# Designing a nanobody against the strands of SecB

A binding site built on β-strands poses a problem of mixed chemistry. On this one, valines and isoleucines lie among serines, asparagines and charged side chains, so a binder must cover nonpolar surface while compensating any polar groups it takes away from water. The target is the protein-export chaperone SecB from Sphingobacteriaceae, and the binder is a nanobody (VHH).

Target sequence: MKKNKASGFKLDSFTVVNFNIERKPIKQTKGEIDIEPSGVIDRKSKNFSLILNVKVKDKNDSFNLSLTSIGSFLFRDDMTSKELSNYFLTNAPAIIFPYVRAYISSVTALSGLAAVNLPVMNLSNLRDELSKNIKELDYEADVI

Starting nanobody: EVQLVESGGGLVQAGGSLRLSCVASGITDGLNHMAWYRQPPGNERDWVATIVYVLPVYADSVKGRFTVSRDNAKNTLYLQMNSLEPEDTATYYCWDFRRNIWGQGTLVTVSS

The two are predicted to dock like this:
């Protein structure tokens, strides 16, 4: 990826709408992560919204957490469909995932128990699942 | 001055249905980033559902029973609640999470 920073695709906002964790005072093991991504493209407002539904638990059941986040991105009109596809499916998850990781590690570290740190994520699996769960709004045909 | 007002709460027997409404005033660009929360008596607010444009996401405890929807012509967010259980008893709030504006809540009581 040799793109400069002036690409015009940028994170506008990040919101965690849900976070729940159940913890037991037993030995914590490595977490197993499951992410269900989806997205909405609004070409009228030039907005892409990435929704991540994240669940993490360990084999010992020492913790079980769920998190839902929404990342909103702005993009330019002059981007090609190929450029936008890569930004939505690859760049947006890569930008959002560090926020999710930091949120989880920070909130769990404040509990007084061992922090939960997300493992390295295989982004190609996330890209594939996101591509199946992306919707583009059709304002002119459906909303009016 | 954006305001959200919930309505449609009430007393219902277990197994029953209710539809909640959240009417927004002062919004001209639609209800695109909205959520429902509920606060059971004596407890903290719990997330119920989120809608981002047309995509809903639900808490596990309400999947298959609750449906969130919106009507942007009326600036109204809905929560259709079916197969209600006593543990659904709570004050329900709508939240515009882009503007960080909450409604005042509507009480739902589910009796056994």
């Amino acid at each position: 990826m040799k793109k400069n920073k002036a690409s015009g695709f940028k994170l506008d906002s990040f919101t965690v709408v849900n976070f729940n964790i159940e913890r037991k005072p037993i030995k914590q093991t490595k977490g197993e992560i499951d992410i269900e991504p989806s997205g909405v493209i609004d070409r009228k407002s030039k907005n892409f919204s990435l929704i991540l539904n994240v669940k993490v638990k360990d084999k010992n059941d020492s913790f079980n957490l769920s998190l839902t986040s929404i990342g909103s991105f702005l993009f330019r009109d002059d981007m090609t469909s190929k450029e936008l596809s890569n930004y939505f499916l690859t760049n947006a998850p890569a930008i959002i995932f560090p926020y999710v990781r930091a949120y989880i590690s920070s909130v769990t570290a404040l509990s007084g128990l061992a922090a939960v740190n997300l493992p390295v994520m295989n982004l190609s699996n996330l890209r594939d699942e996101l591509s199946k769960n992306i919707k583009e709004l059709d304002y002119e045909a459906d909303v009016i | 001055e954006v305001q959200l007002v919930e309505s449609g709460g009430g007393l219902v027997q277990a197994g029953g249905s209710l539809r909640l409404s959240c009417v927004a005033s002062g919004i001209t660009d639609g209800l695109n980033h909205m959520a429902w929360y509920r606060q059971p008596p004596g407890n903290e607010r719990d997330w119920v559902a989120t809608i981002v444009y047309v995509l809903p996401v639900y808490a596990d405890s309400v999947k298959g029973r609750f449906t969130v929807s919106r009507d942007n012509a009326k600036n109204t967010l809905y929560l259709q609640m079916n197969s209600l259980e006593p543990e659904d008893t709570a004050t329900y709030y709508c939240w515009d999470f882009r503007r960080n504006i909450w409604g005042q809540g509507t009480l739902v009581t589910v009796s056994s």

Every structure and outcome here is a computed prediction, and none is a laboratory measurement. Numbering is sequential along each chain and follows no antibody scheme.

In the starting model, the binder's CDR2 lies over target V40, I51, I70 and L137. From CDR3, F97 rests on target T15, V17 and I70, and R98 pairs with target D12. The framework also takes part: Y37 hydrogen-bonds to the backbone of target V17, W47 covers target V17 and N18, and D60 forms a salt bridge with target K55. Each variant is made from the best design so far, called the baseline, and compared with it.

## 1. T50L and Y53H

In the binder's CDR2, T50 only grazes target V17 and I70, while Y53 lies against target V40, D42 and L137. With leucine and histidine in their places, computed binding goes down sharply. No reliable pose emerges, so contacts cannot explain the loss, and either mutation could be responsible.

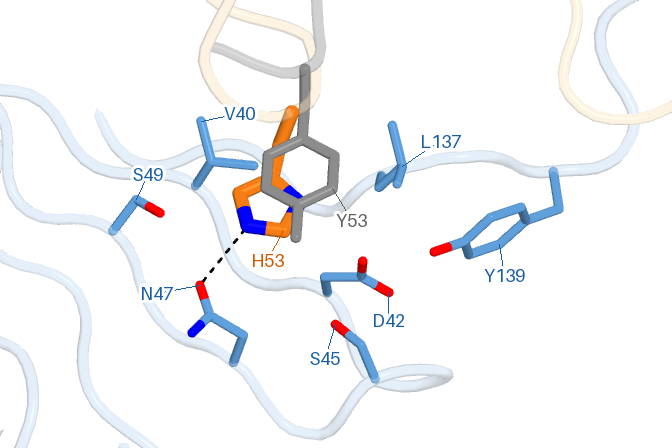
Y53H is shown with the old side chain in gray, the new one in orange and target residues, including V40, D42 and L137, in blue. Here and below, any dashes link polar atoms that lie close in one sampled model; a bond that most other predictions lack is treated as absent in the text.

## 2. Y53R and L55A

Arginine replaces binder Y53 over target V40, D42 and L137, and alanine replaces CDR2 residue L55, which touches target V40, I51 and K135. This is a much poorer predicted binder.

The pose shifts, with R53 pairing with target D12 and touching N47, while A55 keeps only target I51. The framework loses both the Y37 hydrogen bond and the D60 salt bridge. Reduced nonpolar cover and a new charge may together draw the binder out of position.

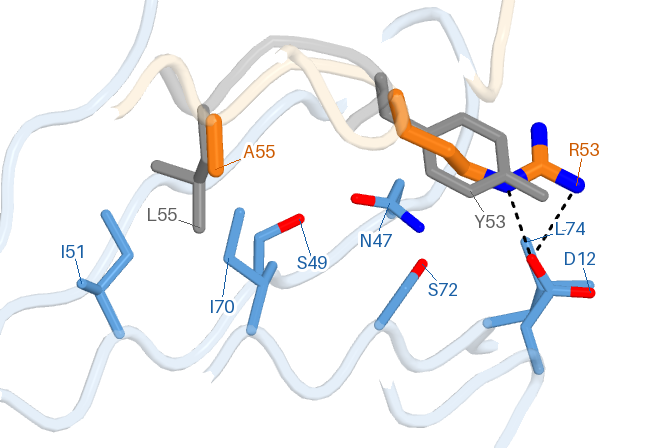
Y53R and L55A appear near target D12, N47 and I51, with the old binder laid onto the new pose.

## 3. L55K and F97A

Binder L55, on target V40, I51 and K135, becomes lysine, and CDR3's F97, on target T15, V17 and I70, becomes alanine. Computed binding goes down.

The new lysine still lies along target V40 and I51 and reaches S38, but A97 makes no lasting contact. Uncovering the patch beneath the phenyl ring is a plausible cost, although the lysine's charge may also contribute.

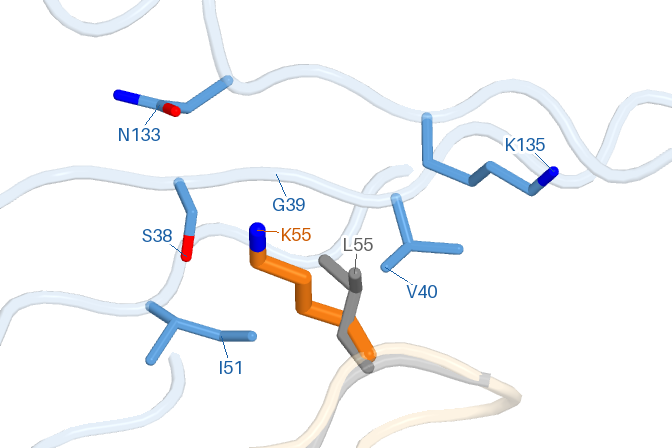
L55K is drawn with target S38, V40, I51 and K135.

## 4. Y53W

Binder Y53 alone changes, placing a larger aromatic group where tyrosine meets target V40, D42 and L137. The result is a poorer predicted binder.

Tryptophan touches the same three residues, so the contacts offer no direct explanation. The site may prefer tyrosine's shape, or its hydroxyl beside the carboxylate of target D42.

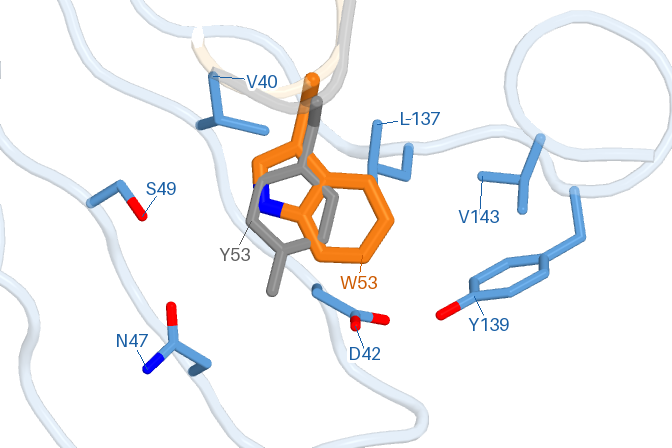
Y53W is shown beside target V40, D42 and L137.

## 5. Y53H and V54I

Histidine replaces binder Y53 on target V40, D42 and L137, and isoleucine replaces its CDR2 neighbor V54, which touches target L137. Computed binding falls a long way.

H53 keeps the tyrosine's partners, and I54 adds target D142 and I144 to L137. Touching more residues evidently does not guarantee improvement. The smaller, more polar imidazole may cover the nonpolar patch poorly, but its effect is not separated from that of isoleucine.

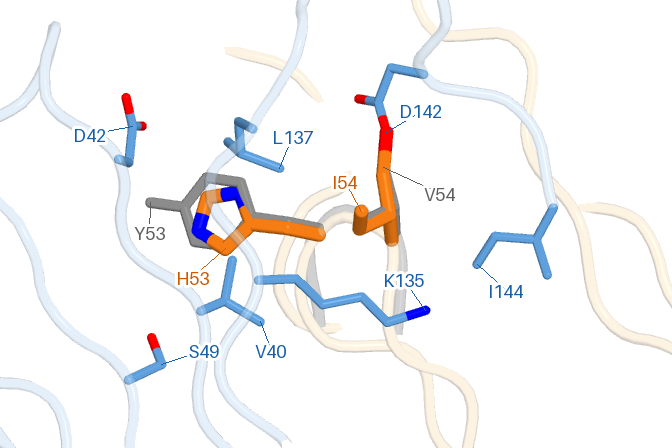
Y53H and V54I appear with target V40, D42, L137, D142 and I144.

## 6. V57K

Binder V57, in CDR2, makes only glancing contact with target I51 and T68. Lysine here gives a poorer predicted binder.

K57 hydrogen-bonds to target N53 and T68, but binder D60 loses its salt bridge to target K55, and binder L55 leaves target K135. The added positive charge may disturb the nearby ion pair, costing more than the new hydrogen bonds return.

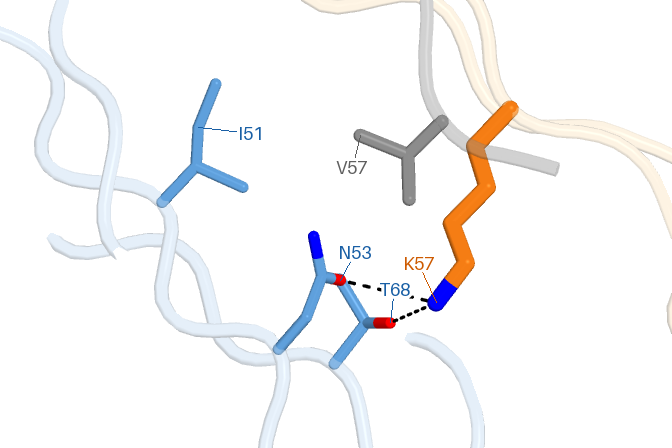
V57K is drawn with target I51, N53 and T68.

## 7. T50I

Binder T50, at the fringe of target V17 and I70, becomes the larger, nonpolar isoleucine. Computed binding drops steeply, and the model finds no dependable pose.

This single change shows that a residue with little target contact can still matter. There may be no room for extra bulk, or the threonine hydroxyl may support the shape of CDR2.

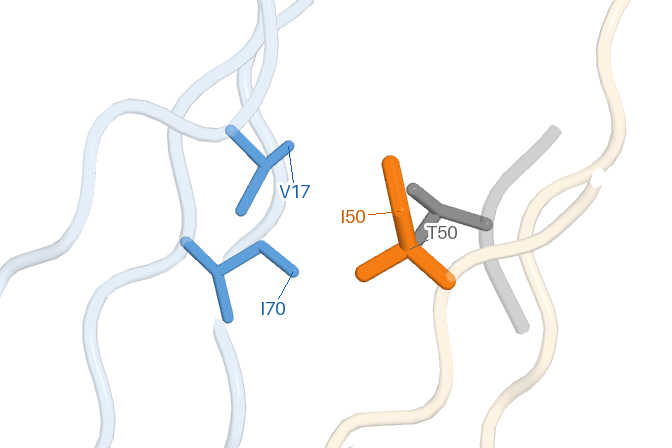
T50I is shown near target V17 and I70.

## 8. V52I and Y53F

In CDR2, V52 sits on target I51 and I70 and gains a carbon, while Y53 sits on target V40, D42 and L137 and loses its hydroxyl. The variant is a far poorer predicted binder.

There is no trustworthy pose to inspect. Crowding at binder position 52 and loss of a polar group at 53 are both possible causes, conservative as each mutation looks.

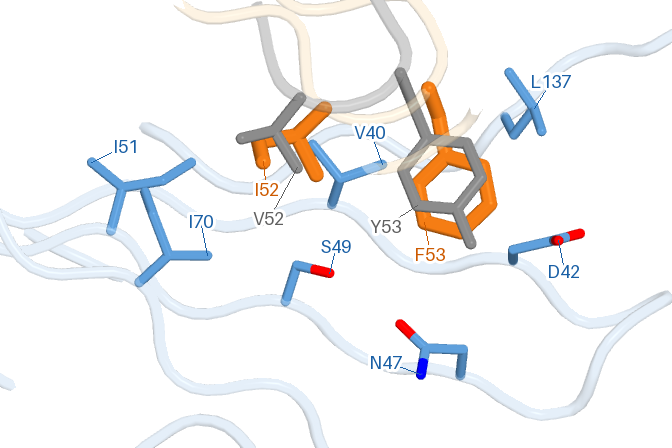
V52I and Y53F appear with target V40, D42, I51, I70 and L137.

## 9. H33L and Y53S

Leucine replaces CDR1 residue H33, which just brushes target S49, and serine replaces binder Y53 over target V40, D42 and L137. Computed binding goes down greatly, and the binder's placement becomes uncertain.

Losing the ring at 53 is a reasonable suspect, though leucine may share the blame. The starting design remains the baseline.

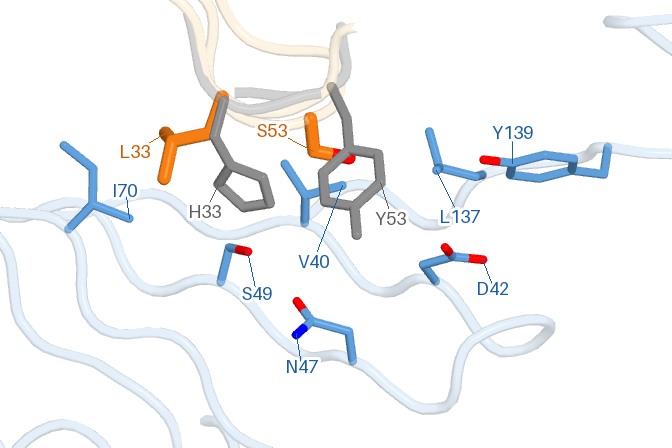
H33L and Y53S are shown near target V40, D42, S49 and L137, with the variant laid onto the earlier design's pose.

## 10. H33Y

Binder H33, with its faint contact to target S49, becomes tyrosine. This is a better predicted binder, and H33Y is carried forward in the new baseline.

Y33 hydrogen-bonds to target N47, S49 and S72 and rests against I70 and S72. Contact with target K135 passes from binder L55 to V54. A ring tipped with a hydroxyl suits this mixed surface, but the gain could come from removing histidine as well as from adding tyrosine.

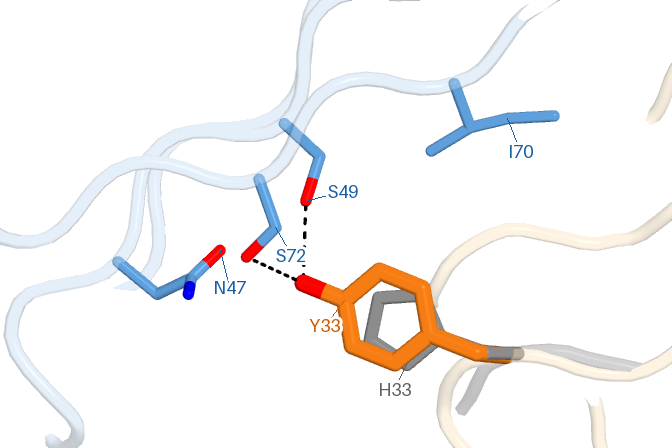
H33Y is drawn with target N47, S49, I70 and S72.

## 11. D29S and L55V

CDR1 residue D29, which has no persistent target contact, becomes serine, and binder L55, now on target V40 and I51, becomes valine. Computed binding goes up, and both mutations join H33Y in the baseline.

S29 also stays clear of the target. V55 keeps target V40 and I51 and adds K135, binder V54 trades target L137 for D142, and binder R98 gains target S13. The shorter valine may let CDR2 settle differently, or removing a charge may help CDR1. Neither mutation can be credited alone.

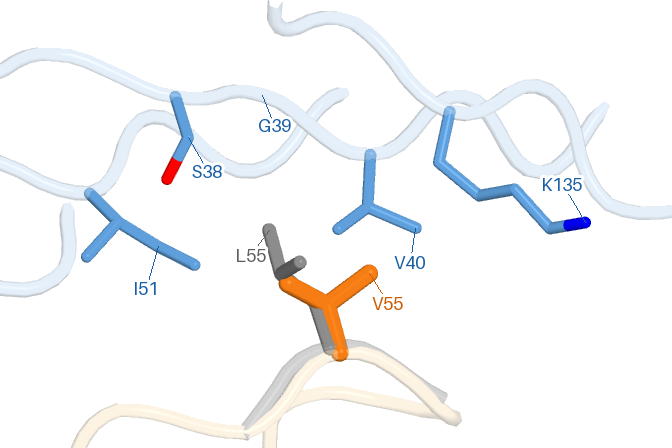
L55V is shown with target V40, I51 and K135.

## 12. V54M

In this baseline, binder V54 touches D142 and I144 near the target's C-terminus. Methionine in its place makes a poorer predicted binder.

M54 lies on target K135 and L137 instead. Binder V55, V57 and R98 lose their respective contacts with target K135, I51 and S13, suggesting that the longer side chain finds room at the expense of the wider interface.

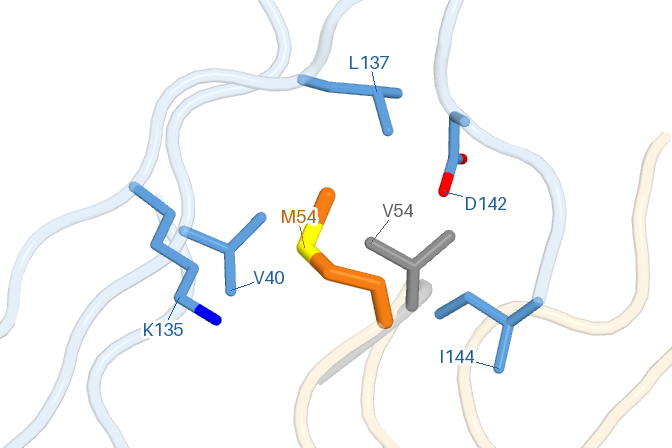
V54M appears among target K135, L137, D142 and I144.

## 13. S29D and V57P

Binder S29, away from the target, reverts to aspartate, and binder V57, now resting on target I51, becomes proline. Computed binding goes down by a large margin.

D29 still has no stable partner, and P57 only skims target T68. Binder Y33 loses its hydrogen bond to target S72, while V55 and R98 lose target K135 and S13. Proline lacks a backbone NH and may distort the end of CDR2, but the restored charge could matter too.

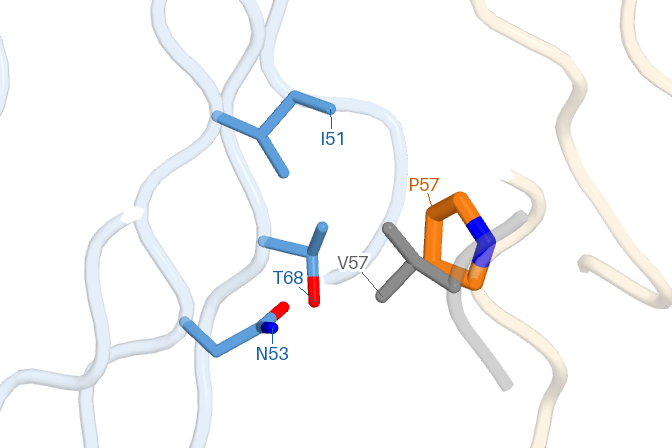
V57P is drawn near target I51, N53 and T68.

## 14. Y33N

Binder Y33, which hydrogen-bonds to target N47, S49 and S72 and covers I70, shrinks to asparagine. Computed binding is about unchanged, and the baseline keeps tyrosine.

N33 makes no consistent target contact, so the tyrosine's hydrogen bonds appear dispensable in this background. They may do little more than replace bonds to water, which cautions against crediting them for the gain in variant 10.

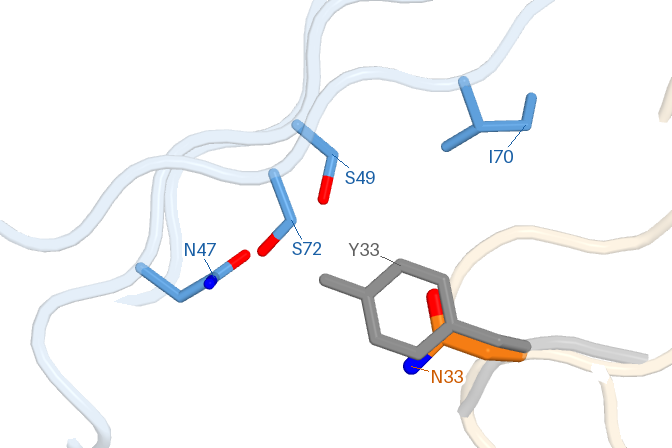
Y33N is shown with target N47, S49, I70 and S72.

## 15. Y33R

Arginine now replaces binder Y33 beside target N47, S49, I70 and S72. The outcome is a much poorer predicted binder.

R33 hydrogen-bonds to target S72, but binder R98 loses its salt bridge with target D12 and its contact with S13. Since asparagine is tolerated, the missing ring is an unlikely cause. More probably, a long cationic side chain repels or displaces R98.

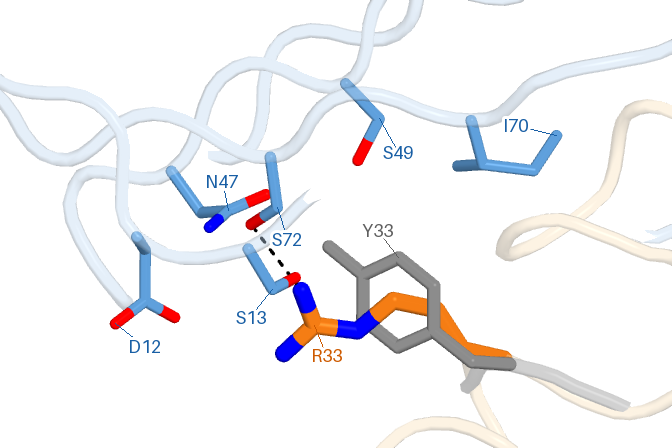
Y33R appears with target D12, S13, S49 and S72.

## 16. V55L and R98K

Binder V55, on target V40, I51 and K135, returns to leucine, and CDR3's R98, paired with target D12 and touching S13, becomes lysine. Computed binding holds roughly level, and neither mutation is kept.

K98 preserves both contacts, suggesting that either cation can serve. L55 loses target K135, binder V54 moves from target D142 to L137, and binder N72 meets target I144. Unless the two mutations offset each other, leucine and valine are similarly acceptable at 55.

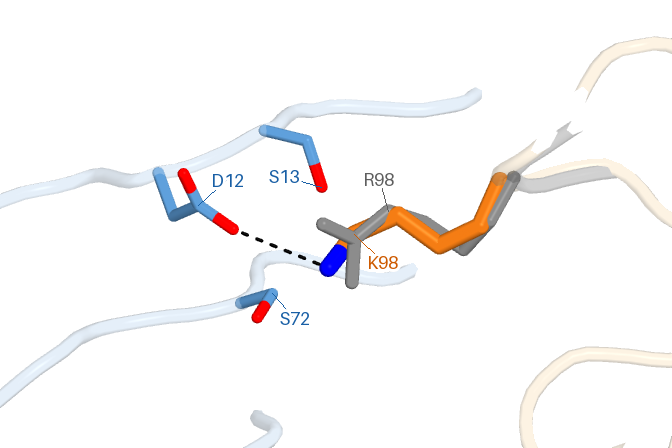
R98K is drawn with target D12, S13 and S72.

## 17. Y33W

Tryptophan replaces binder Y33 in its contacts with target N47, S49, I70 and S72. The variant is about as good a predicted binder as the baseline, which stays in place.

W33 keeps only a hydrogen bond to target S49. This position seems to accept neutral side chains of quite different sizes.

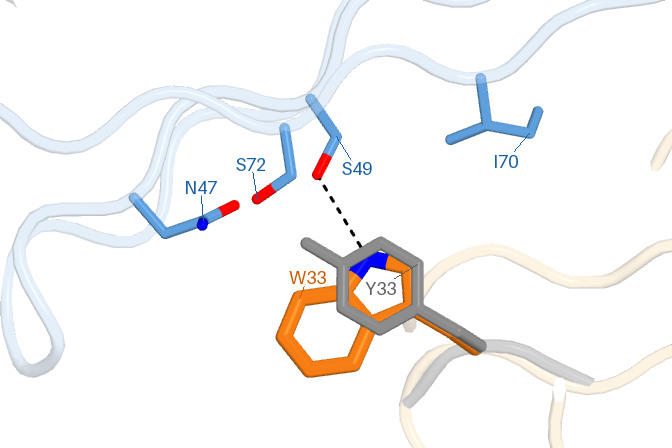
Y33W is shown beside target N47, S49, I70 and S72.

## What the target asks of a binder

The best design is variant 11, carrying D29S, H33Y and L55V. It is a far better predicted binder than the start, and its interface is modelled with confidence.

Final nanobody: EVQLVESGGGLVQAGGSLRLSCVASGITSGLNYMAWYRQPPGNERDWVATIVYVVPVYADSVKGRFTVSRDNAKNTLYLQMNSLEPEDTATYYCWDFRRNIWGQGTLVTVSS

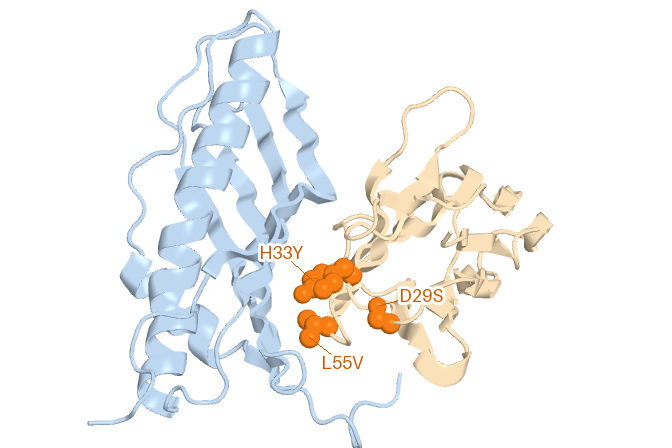
The whole final complex is shown with the target in pale blue, the binder in pale orange and the side chains changed by D29S, H33Y and L55V as orange spheres.

The predictions favor a CDR2 with compact nonpolar side chains around a tyrosine. Binder V52, V55 and V57 together cover target V40, I51 and I70, and binder V54 meets the target's tail. Y53 lies on target V40, D42 and L137 and, in the final model, hydrogen-bonds to D42 and S45. Every variant that replaces it lowers computed binding, although only tryptophan is tested alone.

Around this core, the favored design keeps binder W47 and F97 as aromatic cover for target V17, with Y37 bonded to that residue's backbone. It also keeps an acid at binder 60 for target K55 and a cation at binder 98 for target D12. Binder position 33 accepts tyrosine, asparagine or tryptophan, and serine at 29 belongs to the best design without an established role of its own.

In the binder, the predictions argue against arginine at 33 and lysine at 57, each of which comes with a lost salt bridge, and against isoleucine at 50 and methionine at 54. Proline at 57 and alanine at 97 are suspect, but appear only alongside other mutations. Overall, the predictions favor preserving the close nonpolar fit and both ion pairs over adding contacts that disturb them.